# A minibinder against the YcgL domain of Noc_2718

The target was the YcgL domain of the putative HAD-like hydrolase Noc_2718 from Nitrosococcus oceani.

Target sequence: QSCAIYRSCKRNDSYLYVESQDDFSRVPGKLLEMLGKLEFVMRLELRPEISLAQANTREVMQMLREKGYFLQLSSREYRRS

Starting binder sequence: PSDLELIFGSPRFKPVLKIFFTPSQLIIVDRMQKRVLRGLEPLESDKQKIRKNLTSFMDYFNANPGELLAQAKKEYAARQ

Co-folded model of the target and the binder:
């Protein structure tokens, strides 16, 4: 599954994953307002075997499928179940 | 400066590393980067400690090497 990852310029160490680059149509408007300006970081092809630092890859893929986005907050949310 | 020095020093590169590596793993990555910039091979023990995350990162990096370098060069030129 493809995703595009953006960094919030307003909230350091907060990242927003979406299904495709420039497609924020499934992201709640209030969330976009909270994050402010977004800077593109990377495109990534997610597979279950990919190891992410602060997120469970299967959960990210599920959230992208179900909601169209995944929000990775600061290091205080380092551990995810 | 070499292409690797430009990439490693780019502000855009750190967010990419933070996607793949935990804070403790970033310490190992930093050690590996310093060896590479000195013309040395990264230690095999360091590679094995972070092998899964390193593999994931290297797959990304190998697919997108020109994009990262181009951005790093642009940032360097803007600072001069």
């Amino acid at each position: 599954q493809s995703c595009a990852i953006y960094r919030s310029c307003k909230r350091n160490d907060s990242y927003l994953y979406v299904e495709s680059q420039d497609d924020f149509s499934r992201v709640p408007g209030k969330l976009l307002e909270m994050l402010g300006k977004l800077e593109f970081v990377m495109r990534l092809e997610l597979r279950p075997e990919i190891s992410l630092a602060q997120a469970n890859t299967r959960e990210v893929m599920q959230m992208l499928r179900e909601k169209g986005y995944f929000l990775q907050l600061s290091s205080r949310e380092y551990r995810r179940s | 400066p070499s292409d690797l020095e430009l990439i490693f020093g780019s502000p855009r590169f750190k967010p990419v590393l933070k996607i793949f590596f935990t804070p403790s793993q970033l310490i190992i990555v930093d050690r590996m980067q310093k060896r590479v910039l000195r013309g040395l091979e990264p230690l095999e023990s360091d590679k094995q400690k972070i092998r899964k995350n390193l593999t994931s990162f290297m797959d990304y990096f190998n697919a997108n090497p020109g994009e990262l370098l181009a951005q790093a060069k642009k940032e360097y030129a803007a600072r001069q």

Every structure and every change in binding described here was computed, not measured.

## Helices 2 and 4 against the target's strands and loops

The first mutant changed R to F at position 12, in binder helix 2, and was level with the starting design by the score. The arginine had only grazed target F40, and the phenylalanine did no more than graze target E39, F40 and V41. The ring apparently found no snug site, and the starting design remained the running best.

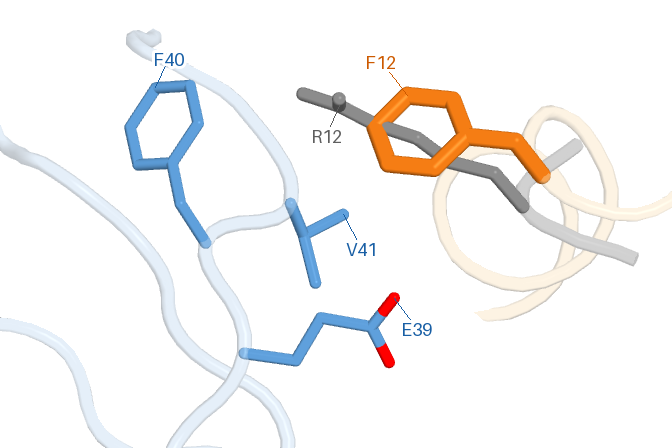
R to F at position 12, with the old side chain gray, the new one orange and target E39, F40 and V41 blue. The close-ups each come from a single predicted structure, whose polar contacts are dashed; the text goes by what most predictions agree on, which may be fewer bonds.

Changing S to H at position 56, in helix 4, was probably disfavored by the calculation and was not kept. The serine had rested against target I50 and hydrogen-bonded to the backbone of target S51. Histidine traded these for a bond to the backbone of target E49, so a small hydroxyl may fit this loop more closely than a ring.

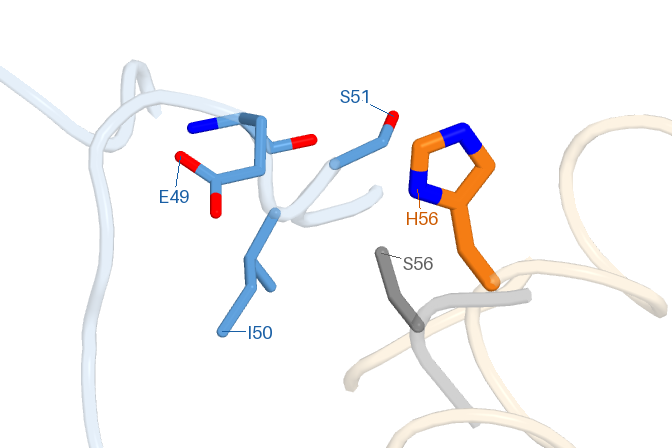
S to H at position 56, beside target E49, I50 and S51.

With K to M at position 18 and F to T at position 20, the next mutant was expected to be a far weaker binder. Binder K18 had formed a salt bridge with target D13, and F20 had lain against target M42. The mutant could not be placed reliably on the target, so its contacts were unknown. Losing the charge, the aromatic surface or both could have been responsible.

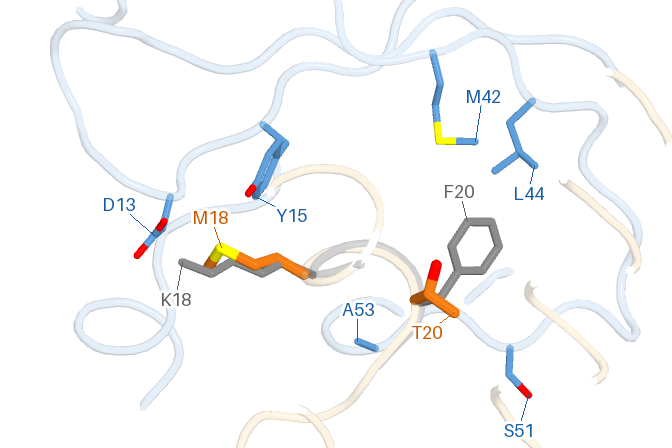
K to M at position 18 and F to T at position 20, with target D13, Y15, M42, L44, S51 and A53.

P to N at position 15 came with Y to E at position 76, and the modelled interface improved greatly. The proline had touched target R7 and V41. Asparagine kept only V41, against which binder R12 now also settled. Position 76, in helix 4, had no lasting contact before or after. Replacing proline may have relaxed helix 2, but the contacts did not explain so large a gain, and neither edit was tested alone. Both were carried forward in the new running best.

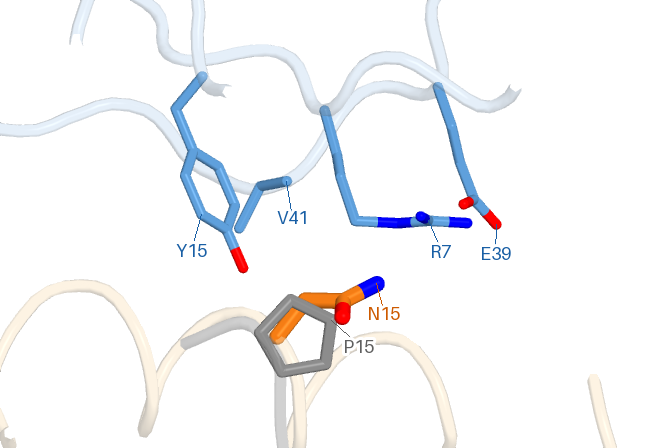
P to N at position 15, near target R7, Y15, E39 and V41.

N to D at position 15 with V to I at position 16 was neither favored nor disfavored, and the running best stood. The aspartate kept target V41, formed a salt bridge with target R7, and both touched and hydrogen-bonded to target Y15. Isoleucine met target M42 as valine had. The new polar contacts may only have repaid the cost of stripping water from a carboxylate.

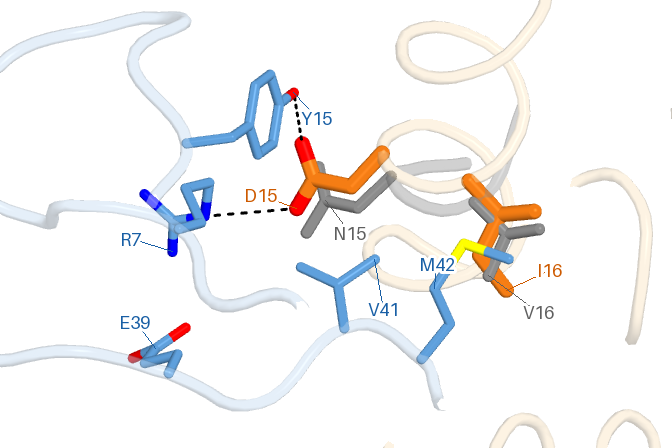
N to D at position 15 and V to I at position 16, with target R7, Y15, V41 and M42.

The mutant with F to M at position 21 and N to I at position 53 was far inferior by the score. Loop position 21 skimmed target A53 with either side chain. Binder N53 had lightly touched target S51, L52 and A53, whereas isoleucine pressed against S51, and binder T22 lost its hold on target A53. The binder's loop may have shifted, through either edit.

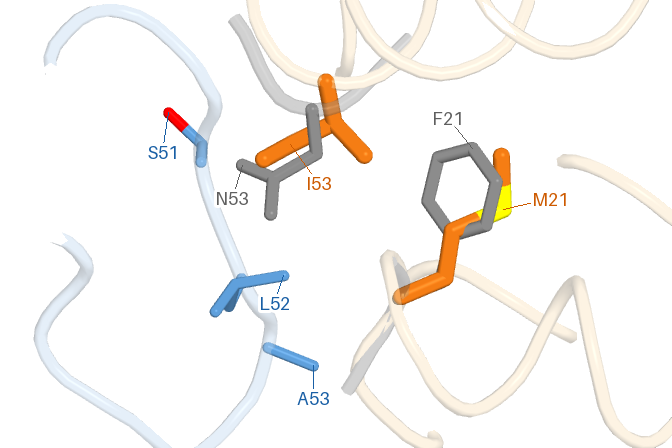
F to M at position 21 and N to I at position 53, by target S51, L52 and A53.

## Helix 2 between target D13 and M42

N to W at position 15 and V to Y at position 16 were together strongly disfavored. The tryptophan reached beyond target V41 to R7 and E39, while the tyrosine kept target M42 and added packing and a backbone hydrogen bond at V41. Binder R12 exchanged its packing for hydrogen bonds to the backbone of that strand. Despite the added contacts, the large rings may have kept the helix from seating well.

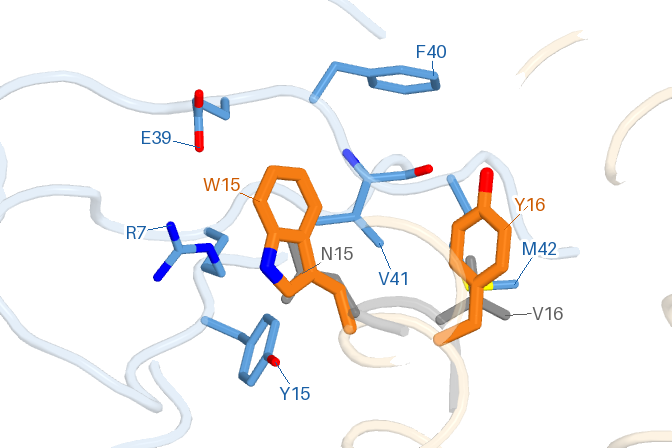
N to W at position 15 and V to Y at position 16, facing target R7, E39, V41 and M42.

With N to S at position 15 and K to L at position 18, the modelled interface deteriorated. Serine preserved the contact with target V41. Leucine, having no charge, gave up the salt bridge to target D13 and merely brushed target Y15 and A53, while binder S56 lost its packing with target I50. The missing bridge seemed the likeliest cause.

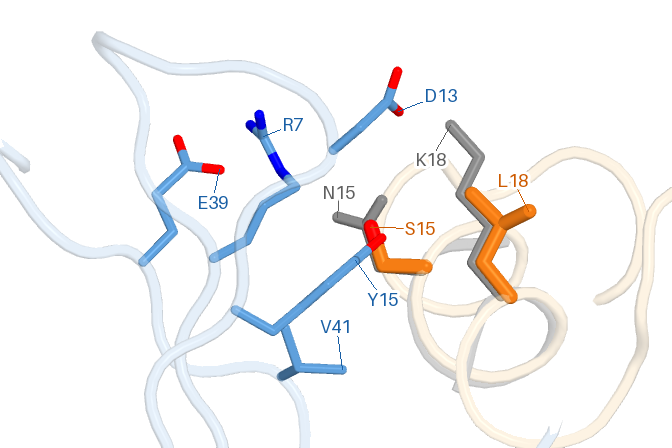
N to S at position 15 and K to L at position 18, with target R7, D13, Y15 and V41.

V to W at position 16 and E to W at position 67 gave a mutant expected to bind far more weakly. Binder W16 hydrogen-bonded to the backbone of target V41 but lost valine's packing against M42, and binder R12 and N15 both lost theirs against V41. Binder E67 had been in marginal contact with target R43, and W67 found no steady partner. Crowding at position 16 was plausible, though not isolated.

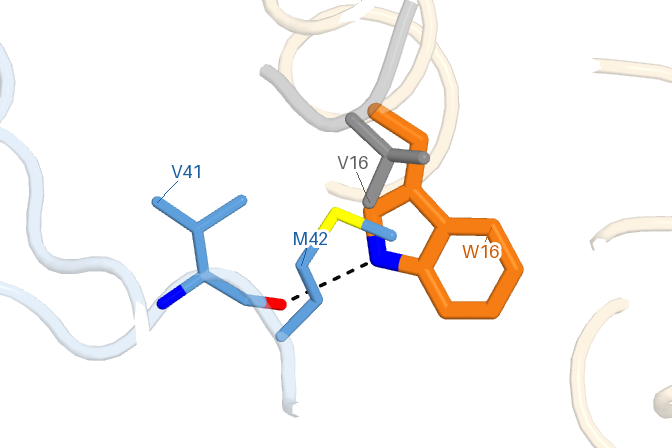
V to W at position 16, next to target V41 and M42.

The single edit I to F at position 19 was strongly disfavored by the calculation. The isoleucine had nestled among target I5, Y15 and M42, its backbone hydrogen-bonded to that of target A53. Phenylalanine kept all of this and reached target Y17, but binder N15 lost target V41 and the bridge from binder K18 to target D13 broke. The pocket seemed to admit a ring only by displacing the surrounding helix.

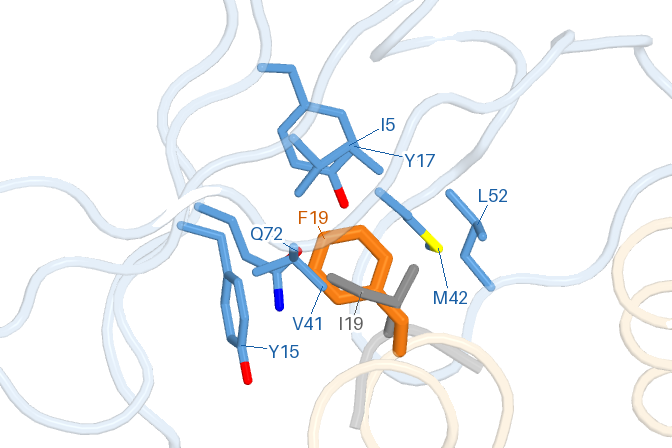
I to F at position 19, among target I5, Y15, Y17 and M42.

N to S at position 15, now with Q to M at position 33, left the score essentially unchanged and was not kept. Serine touched target V41 as asparagine had, and position 33, in helix 3, made no regular contact in either form. Since serine was tolerated here, the earlier loss with serine and leucine more probably arose at position 18.

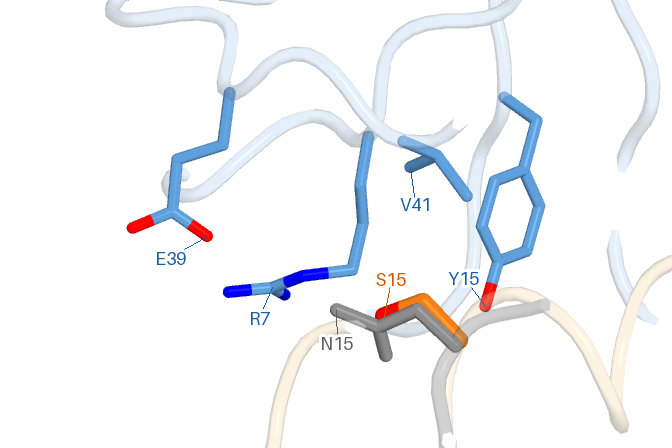
N to S at position 15, near target R7, Y15, E39 and V41.

With N to Y at position 15 and I to Y at position 19, the modelled interface deteriorated sharply. The binder's residue 15 left target V41 for target R7 and Y15. Binder Y19 retained the isoleucine's contacts and added target Y17 and Q54, while binder S56 slipped off target I50. This fitted the idea that a ring was too large at position 19, although position 15 may have contributed.

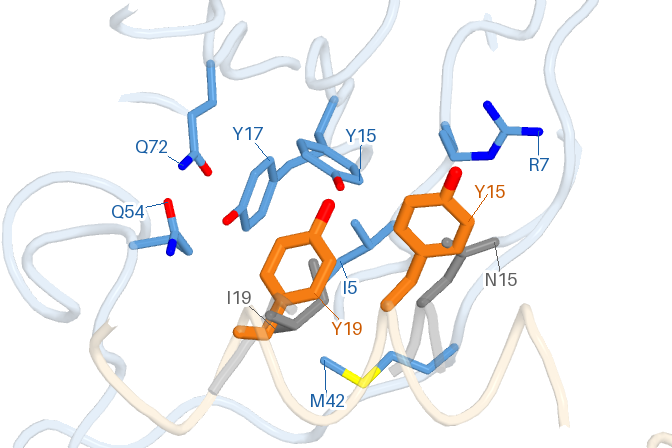
N to Y at position 15 and I to Y at position 19, with target I5, R7, Y15, Y17, M42 and Q54.

## The periphery and the contact face of helix 2

G to R at position 9 with K to R at position 34 was favored by the calculation and became the running best. Neither site, in helices 1 and 3 respectively, held a steady contact with the target before or after, though binder F20 now leaned on target L44. That contact had also appeared in unimproved mutants, so it explained little. An effect on the binder's own fold was possible, since arginine generally suits a helix better than glycine.

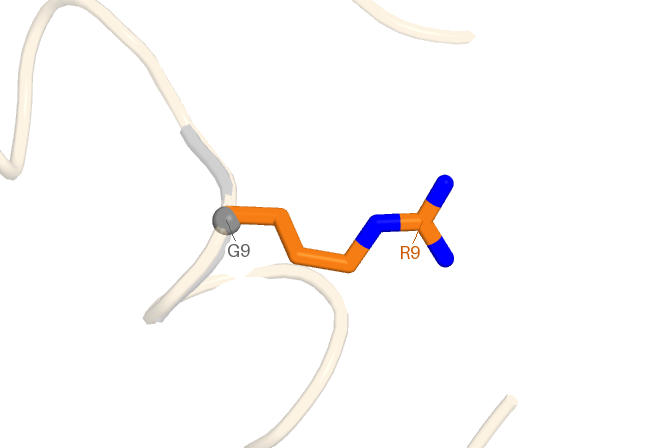
G to R at position 9, with no target residue near enough to draw.

N to M at position 15 and F to V at position 21 made a mutant far inferior by the score. Methionine spread from target V41 onto R7 and E39, and valine skimmed target A53 as phenylalanine had. Packing was lost between binder R12 and target F40 and between binder S56 and target I50, along with a salt bridge from binder D59 to target R47. Binder F21 might have supported the fold, but it was never changed alone.

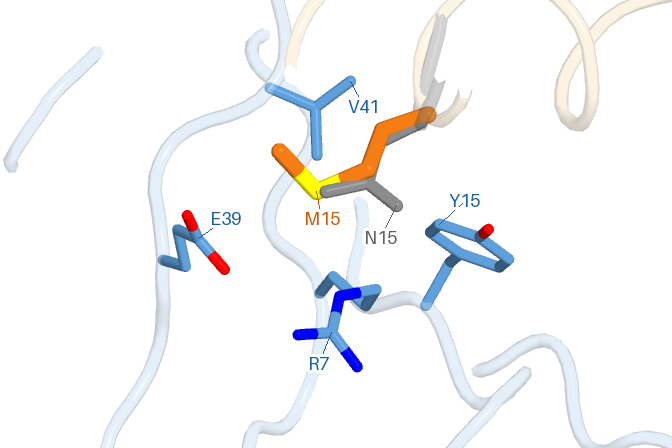
N to M at position 15, beside target R7, Y15, E39 and V41.

P to Y at position 65 gave a mutant expected to be a stronger binder, and it took over as the running best. Neither residue engaged the target steadily, and binder F20 lost target L44, so the contacts did not account for the gain. Proline cannot donate a backbone hydrogen bond, and replacing it may have steadied helix 4.

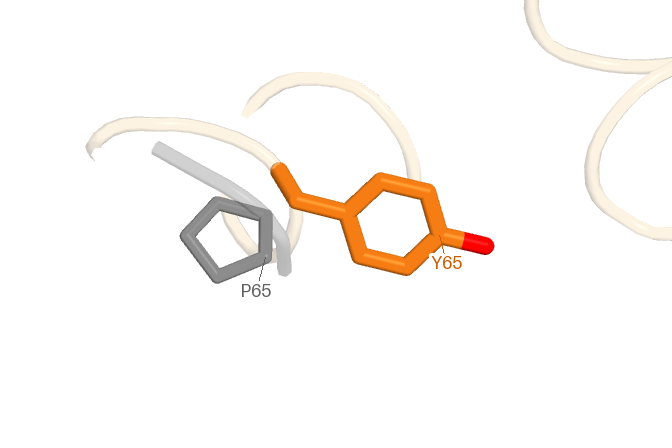
P to Y at position 65, with no target residue within drawing distance.

V to I at position 16 with K to M at position 47 made no clear difference to the calculation and was set aside. Isoleucine again took valine's place against target M42, and position 47 had no persistent target partner either way. Binder R12 swapped its packing for a hydrogen bond to the backbone of target V41, binder K18 approached the like-charged target R76, and binder E67 lost a salt bridge to target R43, all at little apparent net cost.

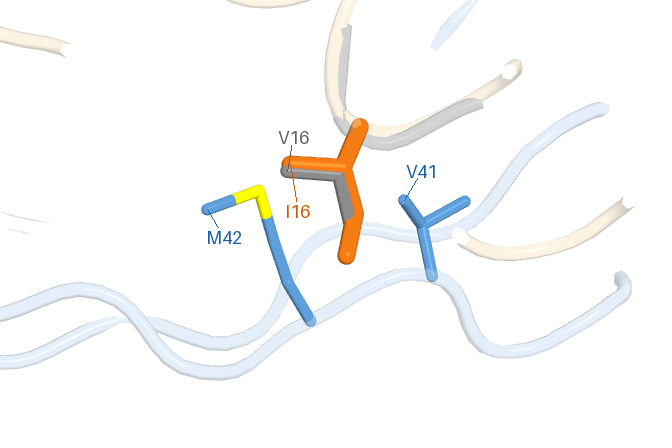
V to I at position 16, against target V41 and M42.

N to D at position 15 and V to I at position 16, tried on this newer background, were about equal to the running best by the score and were not adopted. Aspartate again added a salt bridge to target R7 and a hydrogen bond to target Y15, isoleucine kept target M42, and binder E67 lost target R43. The preceding mutant had also carried the isoleucine, which suggested that aspartate added little overall.

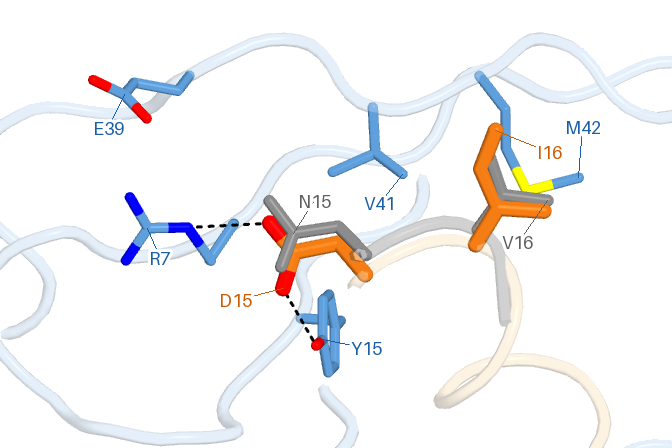
N to D at position 15 and V to I at position 16, alongside target R7, Y15, V41 and M42.

K to W at position 18 with K to D at position 52 was slightly disfavored. Tryptophan replaced the salt bridge with packing against target D13, Y15 and E77, while position 52 stayed in faint contact with target S51. The broad ring may have recovered part of what the charge had supplied, though the companion edit blurred that reading.

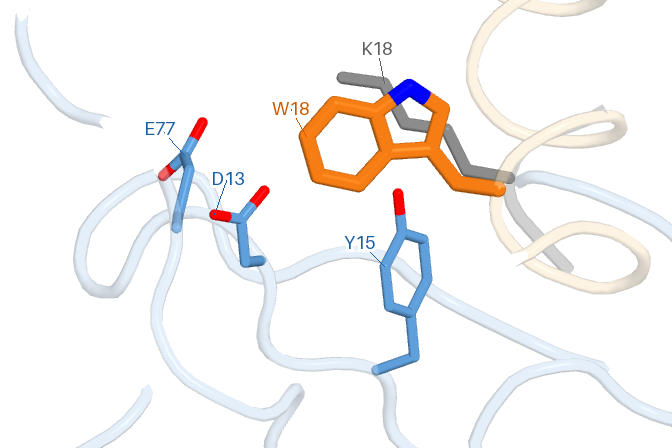
K to W at position 18, with target D13, Y15 and E77.

With R to L at position 12 and V to W at position 16, the modelled interface deteriorated greatly. Leucine kept target V41 but lost F40. Tryptophan held target M42 this time, while also touching V41 and bonding to its backbone, and binder E67 lost its bridge to target R43. Bulk at position 16 thus seemed a more consistent explanation than loss of the M42 contact.

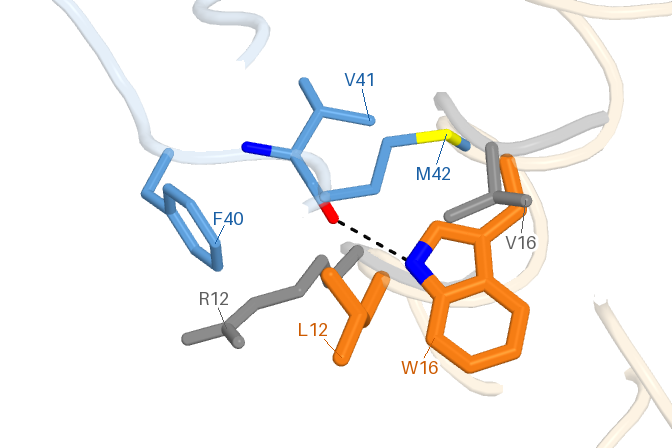
R to L at position 12 and V to W at position 16, by target F40, V41 and M42.

## The interface as a whole

The best design overall carried G to R at position 9, P to N at position 15, K to R at position 34, P to Y at position 65 and Y to E at position 76. It was expected to be a far stronger binder than the start, and its interface was modelled with confidence.

Final binder sequence: PSDLELIFRSPRFKNVLKIFFTPSQLIIVDRMQRRVLRGLEPLESDKQKIRKNLTSFMDYFNANYGELLAQAKKEEAARQ

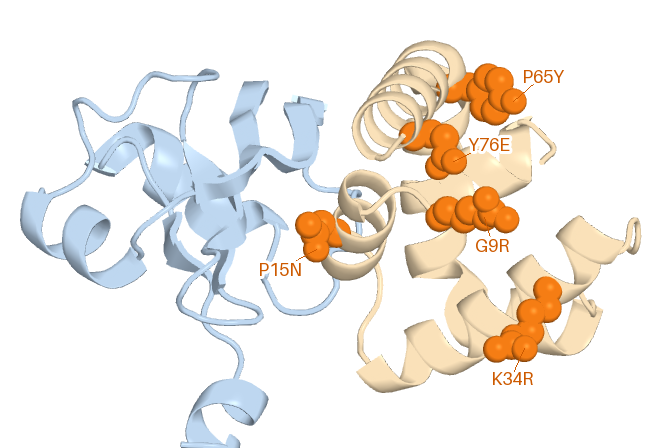
The final complex, with the target pale blue, the binder pale orange and the side chains that differ from the start as orange spheres.

The predictions favored a closely fitted hydrophobic center. Binder I19 sat among target I5, Y15 and M42 and paired with the backbone of target A53, while binder V16, F20 and Y60 gathered around M42. Branched aliphatic side chains suited this center, with isoleucine at position 19 and either valine or isoleucine at 16.

Around it, the predictions favored lysine at binder position 18 opposite target D13, probably serine at 56 against target I50 and S51, and a small polar residue at 15 beside target V41, where asparagine, aspartate and serine appeared comparable. Binder R12 on target F40 and V41, binder T22 on target A53, and the salt bridge from binder E67 to target R43 completed the rim, although that bridge seemed dispensable.

The calculation argued against aromatic rings at binder position 19 and, on the evidence of paired edits, against rings at 16, large residues at 15, and replacement of K18, F20 or F21. Extra contacts were a poor guide to improvement. Each favored mutant instead replaced a proline or glycine in a helix and left the central contacts intact, which suggested keeping the compact binding face and supporting the helices that present it.